Student: How does a nanobody grip a surface that mixes opposite charges with greasy patches? This site, on the signal recognition particle 19 kDa protein from Methanopyri, has arginines and lysines, a run of glutamates along a helix, and leucines among them.

The target sequence is: MAETPTVKLKGKDRIVVWPAYFDADRSRSEGRKVPKRLAVRNPRLTELRHIAEKLGLNPKVQRDKRYPKRWWDDKGRLIVDKVESKRKTLLMIAEKLKERRES

The starting nanobody is: QVQLQESGGGLVQAGGSLRLSCAASGRTSYISEMGWFRQAPGKEREFVTAISWSGGSTNYADSVKGRFTISRDNAKNTAYLQMNSLKPEDTAVYYCAGSVGDDDDPNPIYLYWGQGTQVTVSS

The two are predicted to dock like this:
């Protein structure tokens, strides 16, 4: 059974999901949080939102409003429902992202 | 996806043996470990054993050490559970499970689950 405690959420537990978590061109120290075999090149926020919707995770897009210095970087993140743990939730998303890219 | 199918369950007398199989199909390269869990009526699902897909290392719950043996045949994408010296307490639905993660991950997450096979040990 997962031992990670839920943090300070009222009602349903939610987690933050960044596209970098799934990026095959990043090392773990550079921000990847899923196994390389389940990672993809150039993960896009719109793909991740679509997958989270299909998984029933109630995604909310949070856009990065920072201006000119970082306009070329990834511009947002998702907030999704947690399934048991952040790690498990990310792996569920990664599996579907990888499957989608391989189809 | 990955699909897991158990077989080999049944009714056996206490002290007897059964061999369970779990065949994996689909995108099996996603799997890092194969494991077995069991759930008796009214109880939580509990870990029984697991084997690393690439390295072959094994882990056993204390309650089954010395009686159960997990093995694998990677060419057939199949894991096996040899259950010897069975006790009535071993009665449960046995589930095959497949984990994802980096090789040798100390905290595997099991995403893939079979439908279960009933094992009943009569006294």
């Amino acid at each position: 059974m997962a031992e990670t405690p839920t943090v300070k959420l009222k009602g349903k537990d939610r987690i933050v999901v960044w596209p970098a978590y799934f990026d095959a061109d990043r090392s773990r120290s550079e921000g990847r949080k899923v196994p390389k075999r389940l990672a993809v090149r150039n993960p896009r926020l719109t793909e991740l939102r679509h997958i989270a919707e299909k998984l029933g995770l109630n995604p909310k897009v949070q856009r990065d409003k920072r201006y000119p210095k970082r306009w070329w970087d990834d511009k947002g993140r998702l907030i999704v429902d947690k399934v048991e743990s952040k790690r498990k939730t990310l792996l569920m998303i990664a599996e579907k992202l990888k499957e989608r890219r391989e189809s | 996806q990955v699909q897991l199918q158990e077989s080999g369950g049944g009714l056996v007398q206490a002290g007897g043996s059964l061999r369970l199989s779990c065949a994996a199909s689909g995108r099996t390269s996603y799997i890092s470990e194969m494991g077995w869990f069991r759930q008796a009526p009214g109880k939580e699902r509990e870990f029984v054993t697991a084997i690393s897909w690439s390295g072959g290392s094994t882990n056993y719950a204390d309650s089954v050490k010395g009686r159960f043996t997990i093995s694998r045949d990677n060419a057939k994408n199949t894991a096996y559970l040899q259950m010897n010296s069975l006790k009535p307490e071993d009665t449960a639905v046995y589930y095959c499970a497949g984990s994802v993660g980096d090789d040798d991950d100390p905290n595997p997450i099991y995403l893939y689950w079979g439908q279960g096979t009933q094992v009943t040990v009569s006294s």

Tutor: Each patch has to be judged by its own chemistry. All structures and binding outcomes here are computed estimates, and none has been measured. Numbering runs sequentially along each chain, without an antibody scheme. Each design is compared with the best so far, called the parent sequence.

Student: What happens with arginine in place of the binder's Tyr110, a CDR3 residue with no lasting target contact?

Tutor: It is predicted to bind more weakly, so tyrosine stays. No reliable pose emerges, and the contacts don't explain why. Perhaps the tyrosine supports the loop's shape.

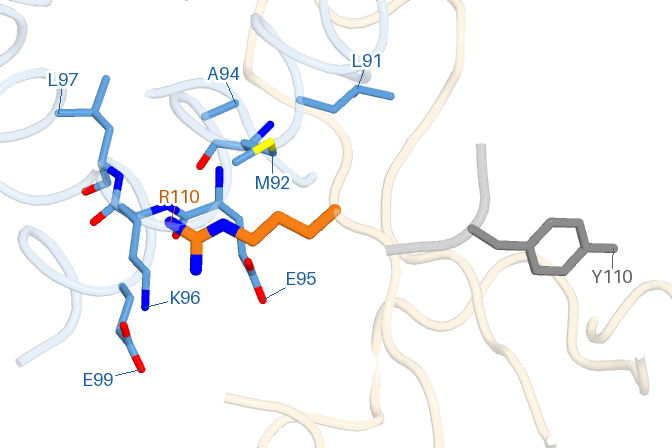
Arginine (orange) in place of Tyr110 (gray), overlaid on the parent's pose, with target residues including Leu91, Met92 and Glu95 in blue. Here and below, any dashes link polar atoms that lie close in one sampled model; a bond that most other predictions lack is treated as absent in the text.

Student: And phenylalanine in place of Ile109, which lies against target Arg87, Lys88 and Leu91?

Tutor: That scores above the start and becomes the parent sequence. The ring meets the same residues, probably covering the leucine and the hydrocarbon stems of the basic side chains more fully. Elsewhere, binder Ile31 and Asp102 gain hydrogen bonds to target Arg37 and Lys36 respectively, while binder Leu111 leaves Lys88.

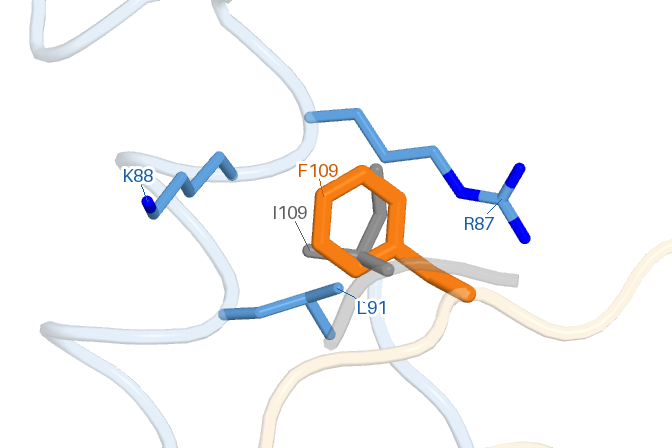
Phenylalanine in place of Ile109, with target Arg87, Lys88 and Leu91.

Student: What about lysine in place of Ser29 in CDR1, with leucine in place of Gly101 in CDR3? The serine grazes target Arg37, and the glycine's backbone hydrogen-bonds to it.

Tutor: The pair scores far below the parent sequence, without a dependable pose. Lysine may repel the arginine, or leucine may crowd the backbone's approach.

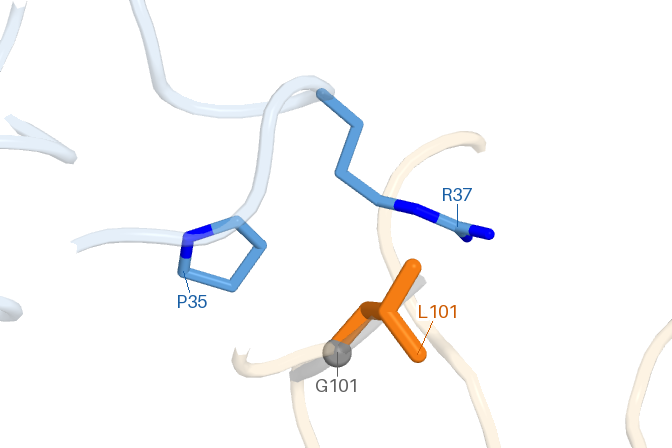
Leucine in place of Gly101, overlaid on the parent's pose, with target Pro35 and Arg37.

Student: Suppose that glycine swap comes with methionine in place of Leu111, which rests on target Leu91?

Tutor: Predicted binding is much weaker, and the nanobody's placement is uncertain. Crowding at position 101 could again be responsible, though flexible methionine might also fit less snugly than leucine.

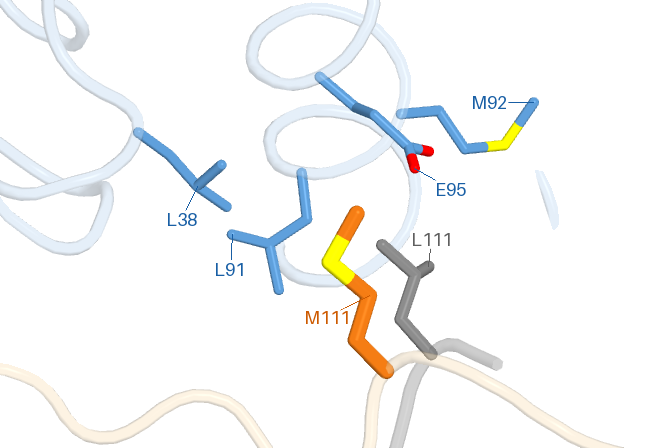
Methionine in place of Leu111, with target Leu38, Leu91, Met92 and Glu95.

Student: Binder Arg27, in CDR1, lies along target Glu99 and forms a salt bridge with Glu102, while binder Pro108 brushes target Arg87. What of serine in place of Arg27 and alanine in place of Pro108?

Tutor: This design scores far below its parent and has no convincing pose. Serine gives up the charge pairing, and losing proline may loosen CDR3. Either could matter.

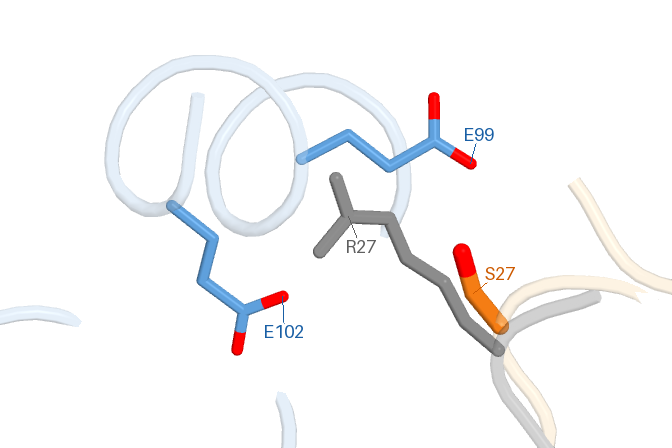
Serine in place of Arg27, overlaid on the parent's pose, with target Glu99 and Glu102.

Student: How about serine in place of Asp103, the salt-bridge partner of target Arg37, and aspartate in place of Phe109, which covers the patch around target Leu91?

Tutor: It is predicted to bind far more weakly, with no trustworthy contacts to inspect. One swap removes a complementary charge, and the other puts a carboxylate where shedding water is probably costly, despite the basic residues nearby.

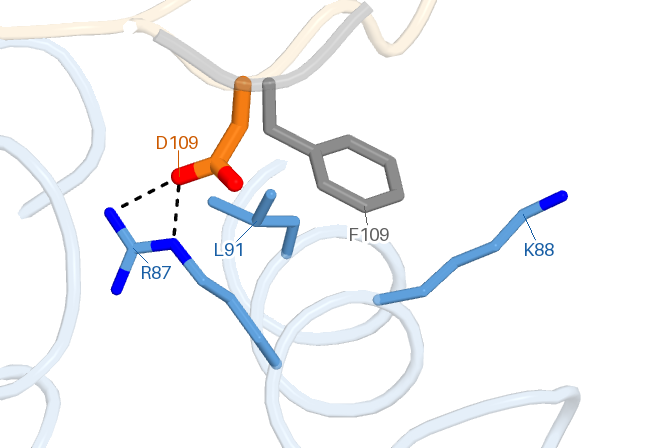
Aspartate in place of Phe109, with target Arg87, Lys88 and Leu91.

Student: Binder Tyr30 touches target Leu38, Glu95, Lys98 and Glu102, hydrogen-bonding to the last. What if histidine goes in place of both Tyr30 and Phe109?

Tutor: The result scores far below the parent sequence, and its pose is unresolved. Histidine is aromatic but smaller and more polar, so it may cover either surface poorly.

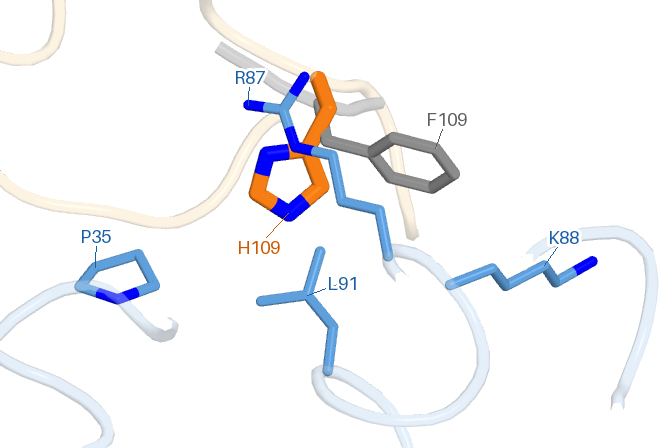
Histidine in place of Phe109, overlaid on the parent's pose, with target Pro35, Arg87, Lys88 and Leu91.

Student: And leucine in place of both Phe109 and Asp102? That aspartate sits against target Pro35 and hydrogen-bonds to the backbone of Lys36.

Tutor: Much weaker binding is predicted, with no clear placement. Leucine's side chain cannot make that hydrogen bond, and at 109 it lacks the ring's broad face. Their effects can't be separated here.

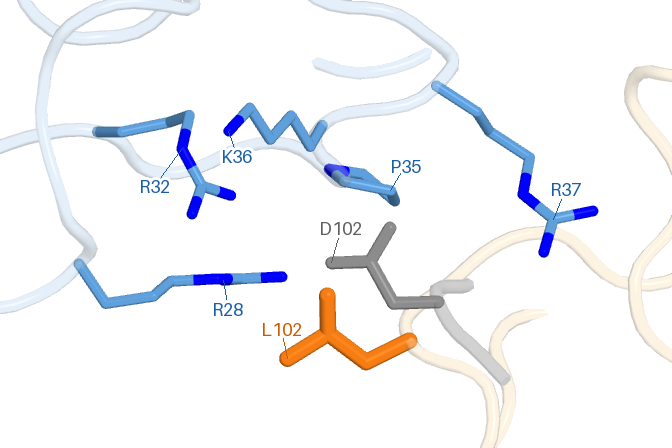
Leucine in place of Asp102, overlaid on the parent's pose, with target Arg28, Arg32, Pro35 and Lys36.

Student: Consider glycine in place of Ser99 and histidine in place of Tyr112, both in CDR3. The serine has no persistent contact, while the tyrosine leans on target Glu95 and hydrogen-bonds to it.

Tutor: This is predicted to bind much more tightly, and both swaps carry forward. His112 keeps the hydrogen bond without the packing, and Gly99 still makes no lasting contact. Binder Leu111 regains target Lys88, while binder Ile31 loses its bond to target Arg37 and binder Val100 leaves target Leu91. These contacts don't explain so large a gain. The loop may settle more comfortably, but neither swap can take sole credit.

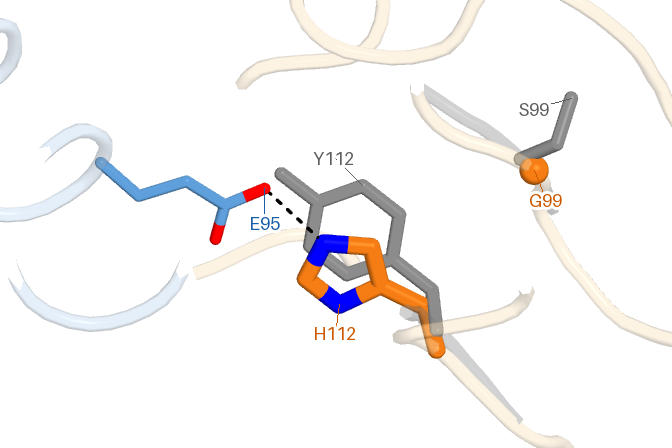
Histidine in place of Tyr112 and glycine in place of Ser99, with target Glu95.

Student: Binder Tyr30 now also hydrogen-bonds to the backbone of target Glu99. What about arginine in place of Tyr30, with isoleucine in place of Phe109 on the target's Leu91 patch?

Tutor: That scores far below the new parent sequence and yields no reliable pose. Isoleucine has already scored below phenylalanine there. Arginine might suit the nearby glutamates, but probably cannot reproduce tyrosine's ring packing.

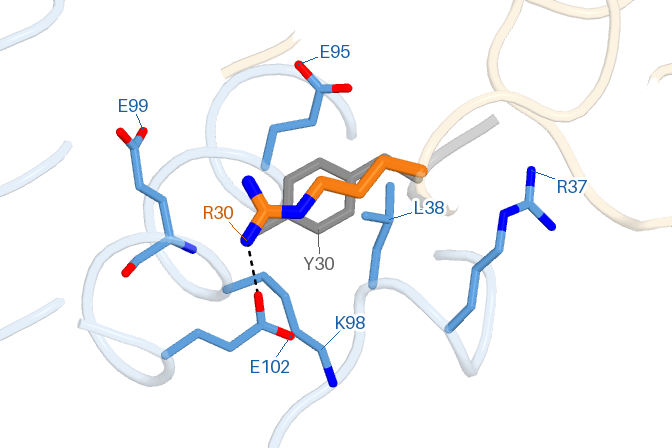
Arginine in place of Tyr30, with target Leu38, Glu95, Lys98, Glu99 and Glu102.

Student: What of leucine in place of Ile31, which only skims target Arg37, and serine in place of Asp102, which now also forms salt bridges with target Arg28 and Arg32?

Tutor: The design is predicted to bind far more weakly. Ser102 still touches target Pro35 but loses those bridges and the Lys36 hydrogen bond, and binder Asp103 loses its bridge to target Arg37. Leu31's backbone bonds to that arginine, and binder Asp104 pairs with target Arg32, but these gains apparently don't compensate.

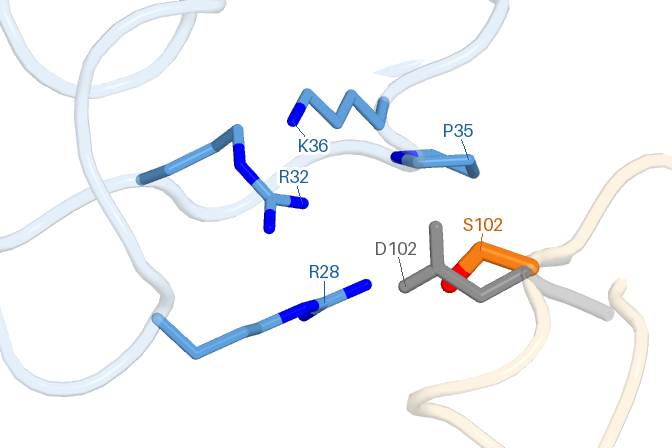
Serine in place of Asp102, with target Arg28, Arg32, Pro35 and Lys36.

Student: And alanine in place of Glu33, a CDR1 residue without stable target contact, plus glutamate in place of Asp105, which pairs with target Arg87?

Tutor: It scores above its parent and becomes the parent sequence. Glu105 keeps that salt bridge and adds one to target Arg28, plausibly through its longer reach. Ala33 stays out of contact, although it could contribute indirectly.

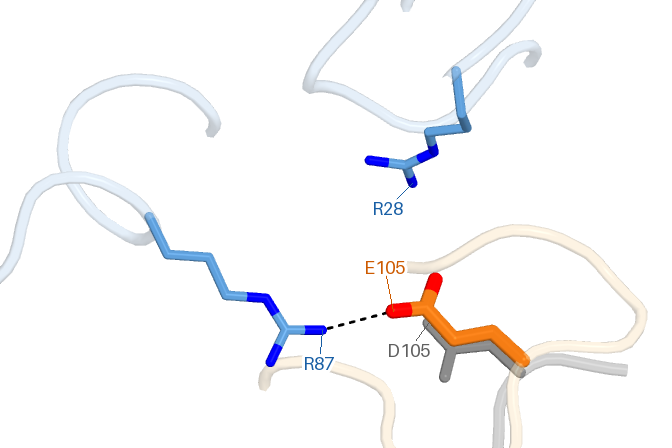
Glutamate in place of Asp105, with target Arg28 and Arg87.

Student: How does methionine in place of Asp102 fare alongside asparagine in place of His112? The aspartate holds target Arg28 and Arg32, and the histidine bonds to target Glu95.

Tutor: Far below the parent sequence, with no dependable model of the complex. Asparagine could in principle still donate a hydrogen bond, but methionine cannot form salt bridges, making the lost charge a likely contributor.

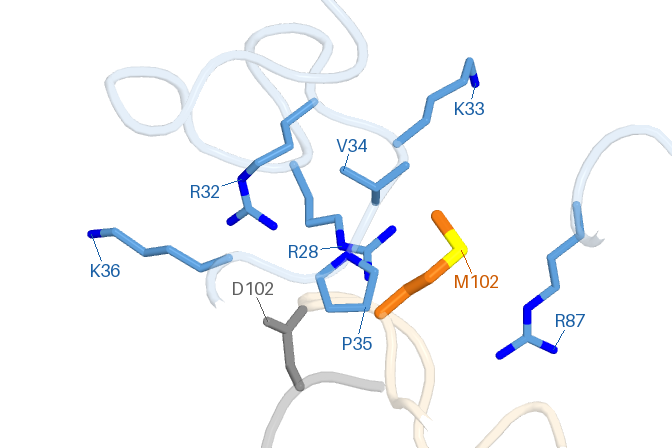
Methionine in place of Asp102, overlaid on the parent's pose, with target Arg28, Arg32, Pro35 and Lys36.

Student: What about leucine in place of Gly101, the backbone partner of target Arg37, with valine in place of Pro108, at the edge of target Arg87?

Tutor: Binding is predicted to be much weaker, and no pose is secure. Glycine allows unusual backbone angles and proline restricts them, so either swap could reshape CDR3.

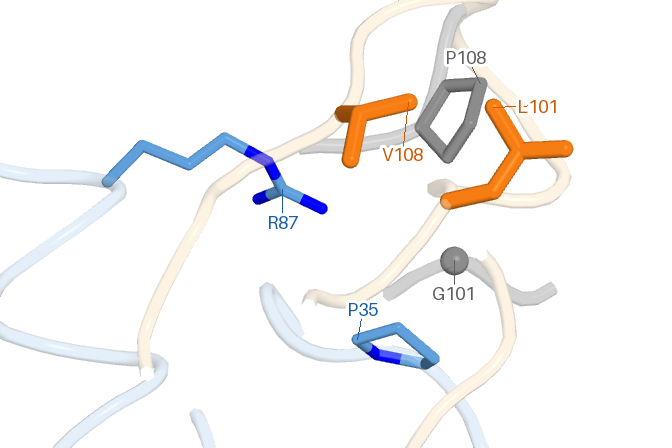
Leucine in place of Gly101 and valine in place of Pro108, with target Pro35 and Arg87.

Student: Binder Ser29 now bonds to target Arg37 through its backbone. What follows from glutamate in place of Ser29, plus tryptophan in place of Asp102 beside the target's arginines?

Tutor: That scores far below the parent sequence. Trp102 spreads over target Arg28, Lys33, Val34 and Pro35, without aspartate's salt bridges or hydrogen bond. Glu29 lands near target Glu102, and binder Arg27 and Tyr30 shift their packing. The added surface seems unable to offset lost charge pairing and likely repulsion between the glutamates.

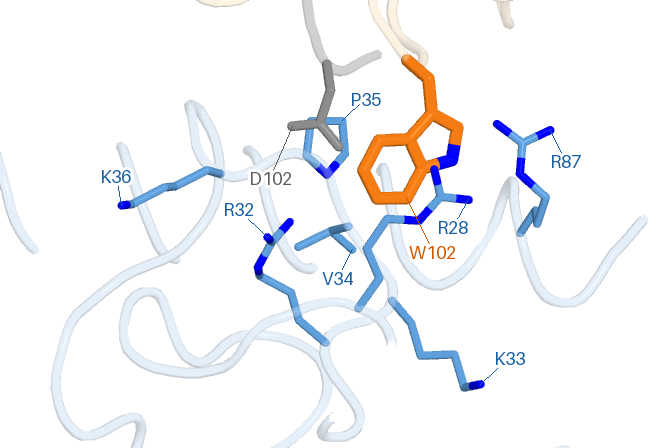
Tryptophan in place of Asp102, with target Arg28, Arg32, Lys33, Val34 and Pro35.

Student: And asparagine in place of Arg27, which pairs with target Glu102, together with aspartate in place of Phe109, which lies over target Leu91?

Tutor: It is predicted to bind far more weakly, and its position is unclear. The likely costs are a missing salt bridge in CDR1 and lost hydrophobic cover in CDR3.

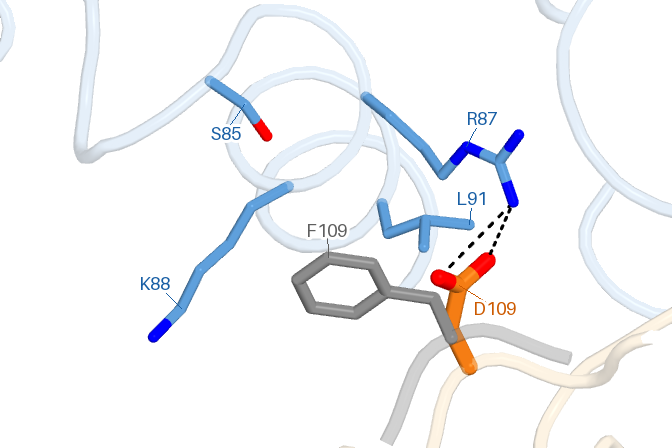
Aspartate in place of Phe109, with target Ser85, Arg87, Lys88 and Leu91.

Student: What about glycine in place of Ser29 and leucine in place of Gly101, where both backbones bond to target Arg37?

Tutor: This scores far below the parent sequence, again without a credible pose. Every design with Leu101 fares similarly, suggesting that bulk fits poorly there, though that swap never appears alone.

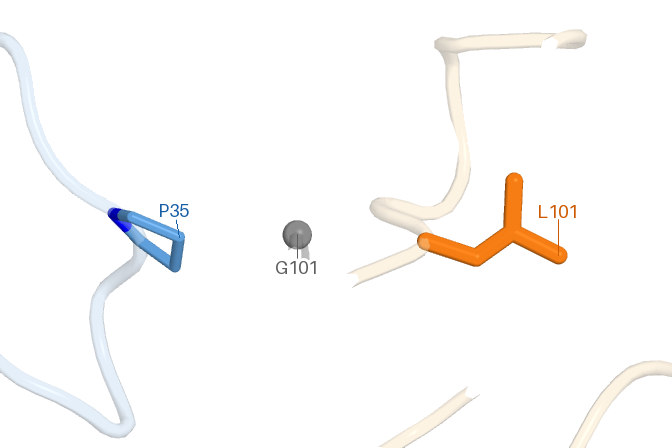
Leucine in place of Gly101, overlaid on the parent's pose, with target Pro35.

Student: Which design comes out best overall?

Tutor: The one carrying Ala33, Gly99, Glu105, Phe109 and His112. It is predicted to bind much more tightly than the start, with a confidently modelled interface.

Its sequence is: QVQLQESGGGLVQAGGSLRLSCAASGRTSYISAMGWFRQAPGKEREFVTAISWSGGSTNYADSVKGRFTISRDNAKNTAYLQMNSLKPEDTAVYYCAGGVGDDDEPNPFYLHWGQGTQVTVSS

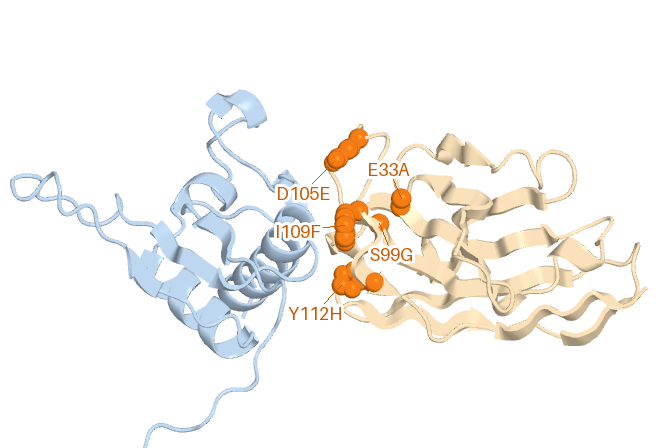
The final complex, with the target pale blue, the binder pale orange and side chains that differ from the start as orange spheres.

Student: So what does this target want from a binder?

Tutor: The predictions favor an acidic CDR3 facing the target's arginines: binder Asp102 toward Arg28 and Arg32, Asp103 toward Arg37, and the longer Glu105 between Arg28 and Arg87. They also favor hydrophobic cover, with binder Phe109 and Leu111 around target Leu91, and binder Val100 on target Pro35 and Leu38. Along the target's glutamate-bearing helix, binder Arg27 supplies positive charge, Tyr30 a hydrogen-bonding ring, and His112, in company with Gly99, a compact polar partner.

They disfavor designs with bulk at binder position 101, neutral residues at 102 or 27, polar residues at 109, or a replacement for Tyr30, though these warnings all rest on paired swaps. Arginine at 110 scores below tyrosine on its own, so even a position without lasting contact deserves care.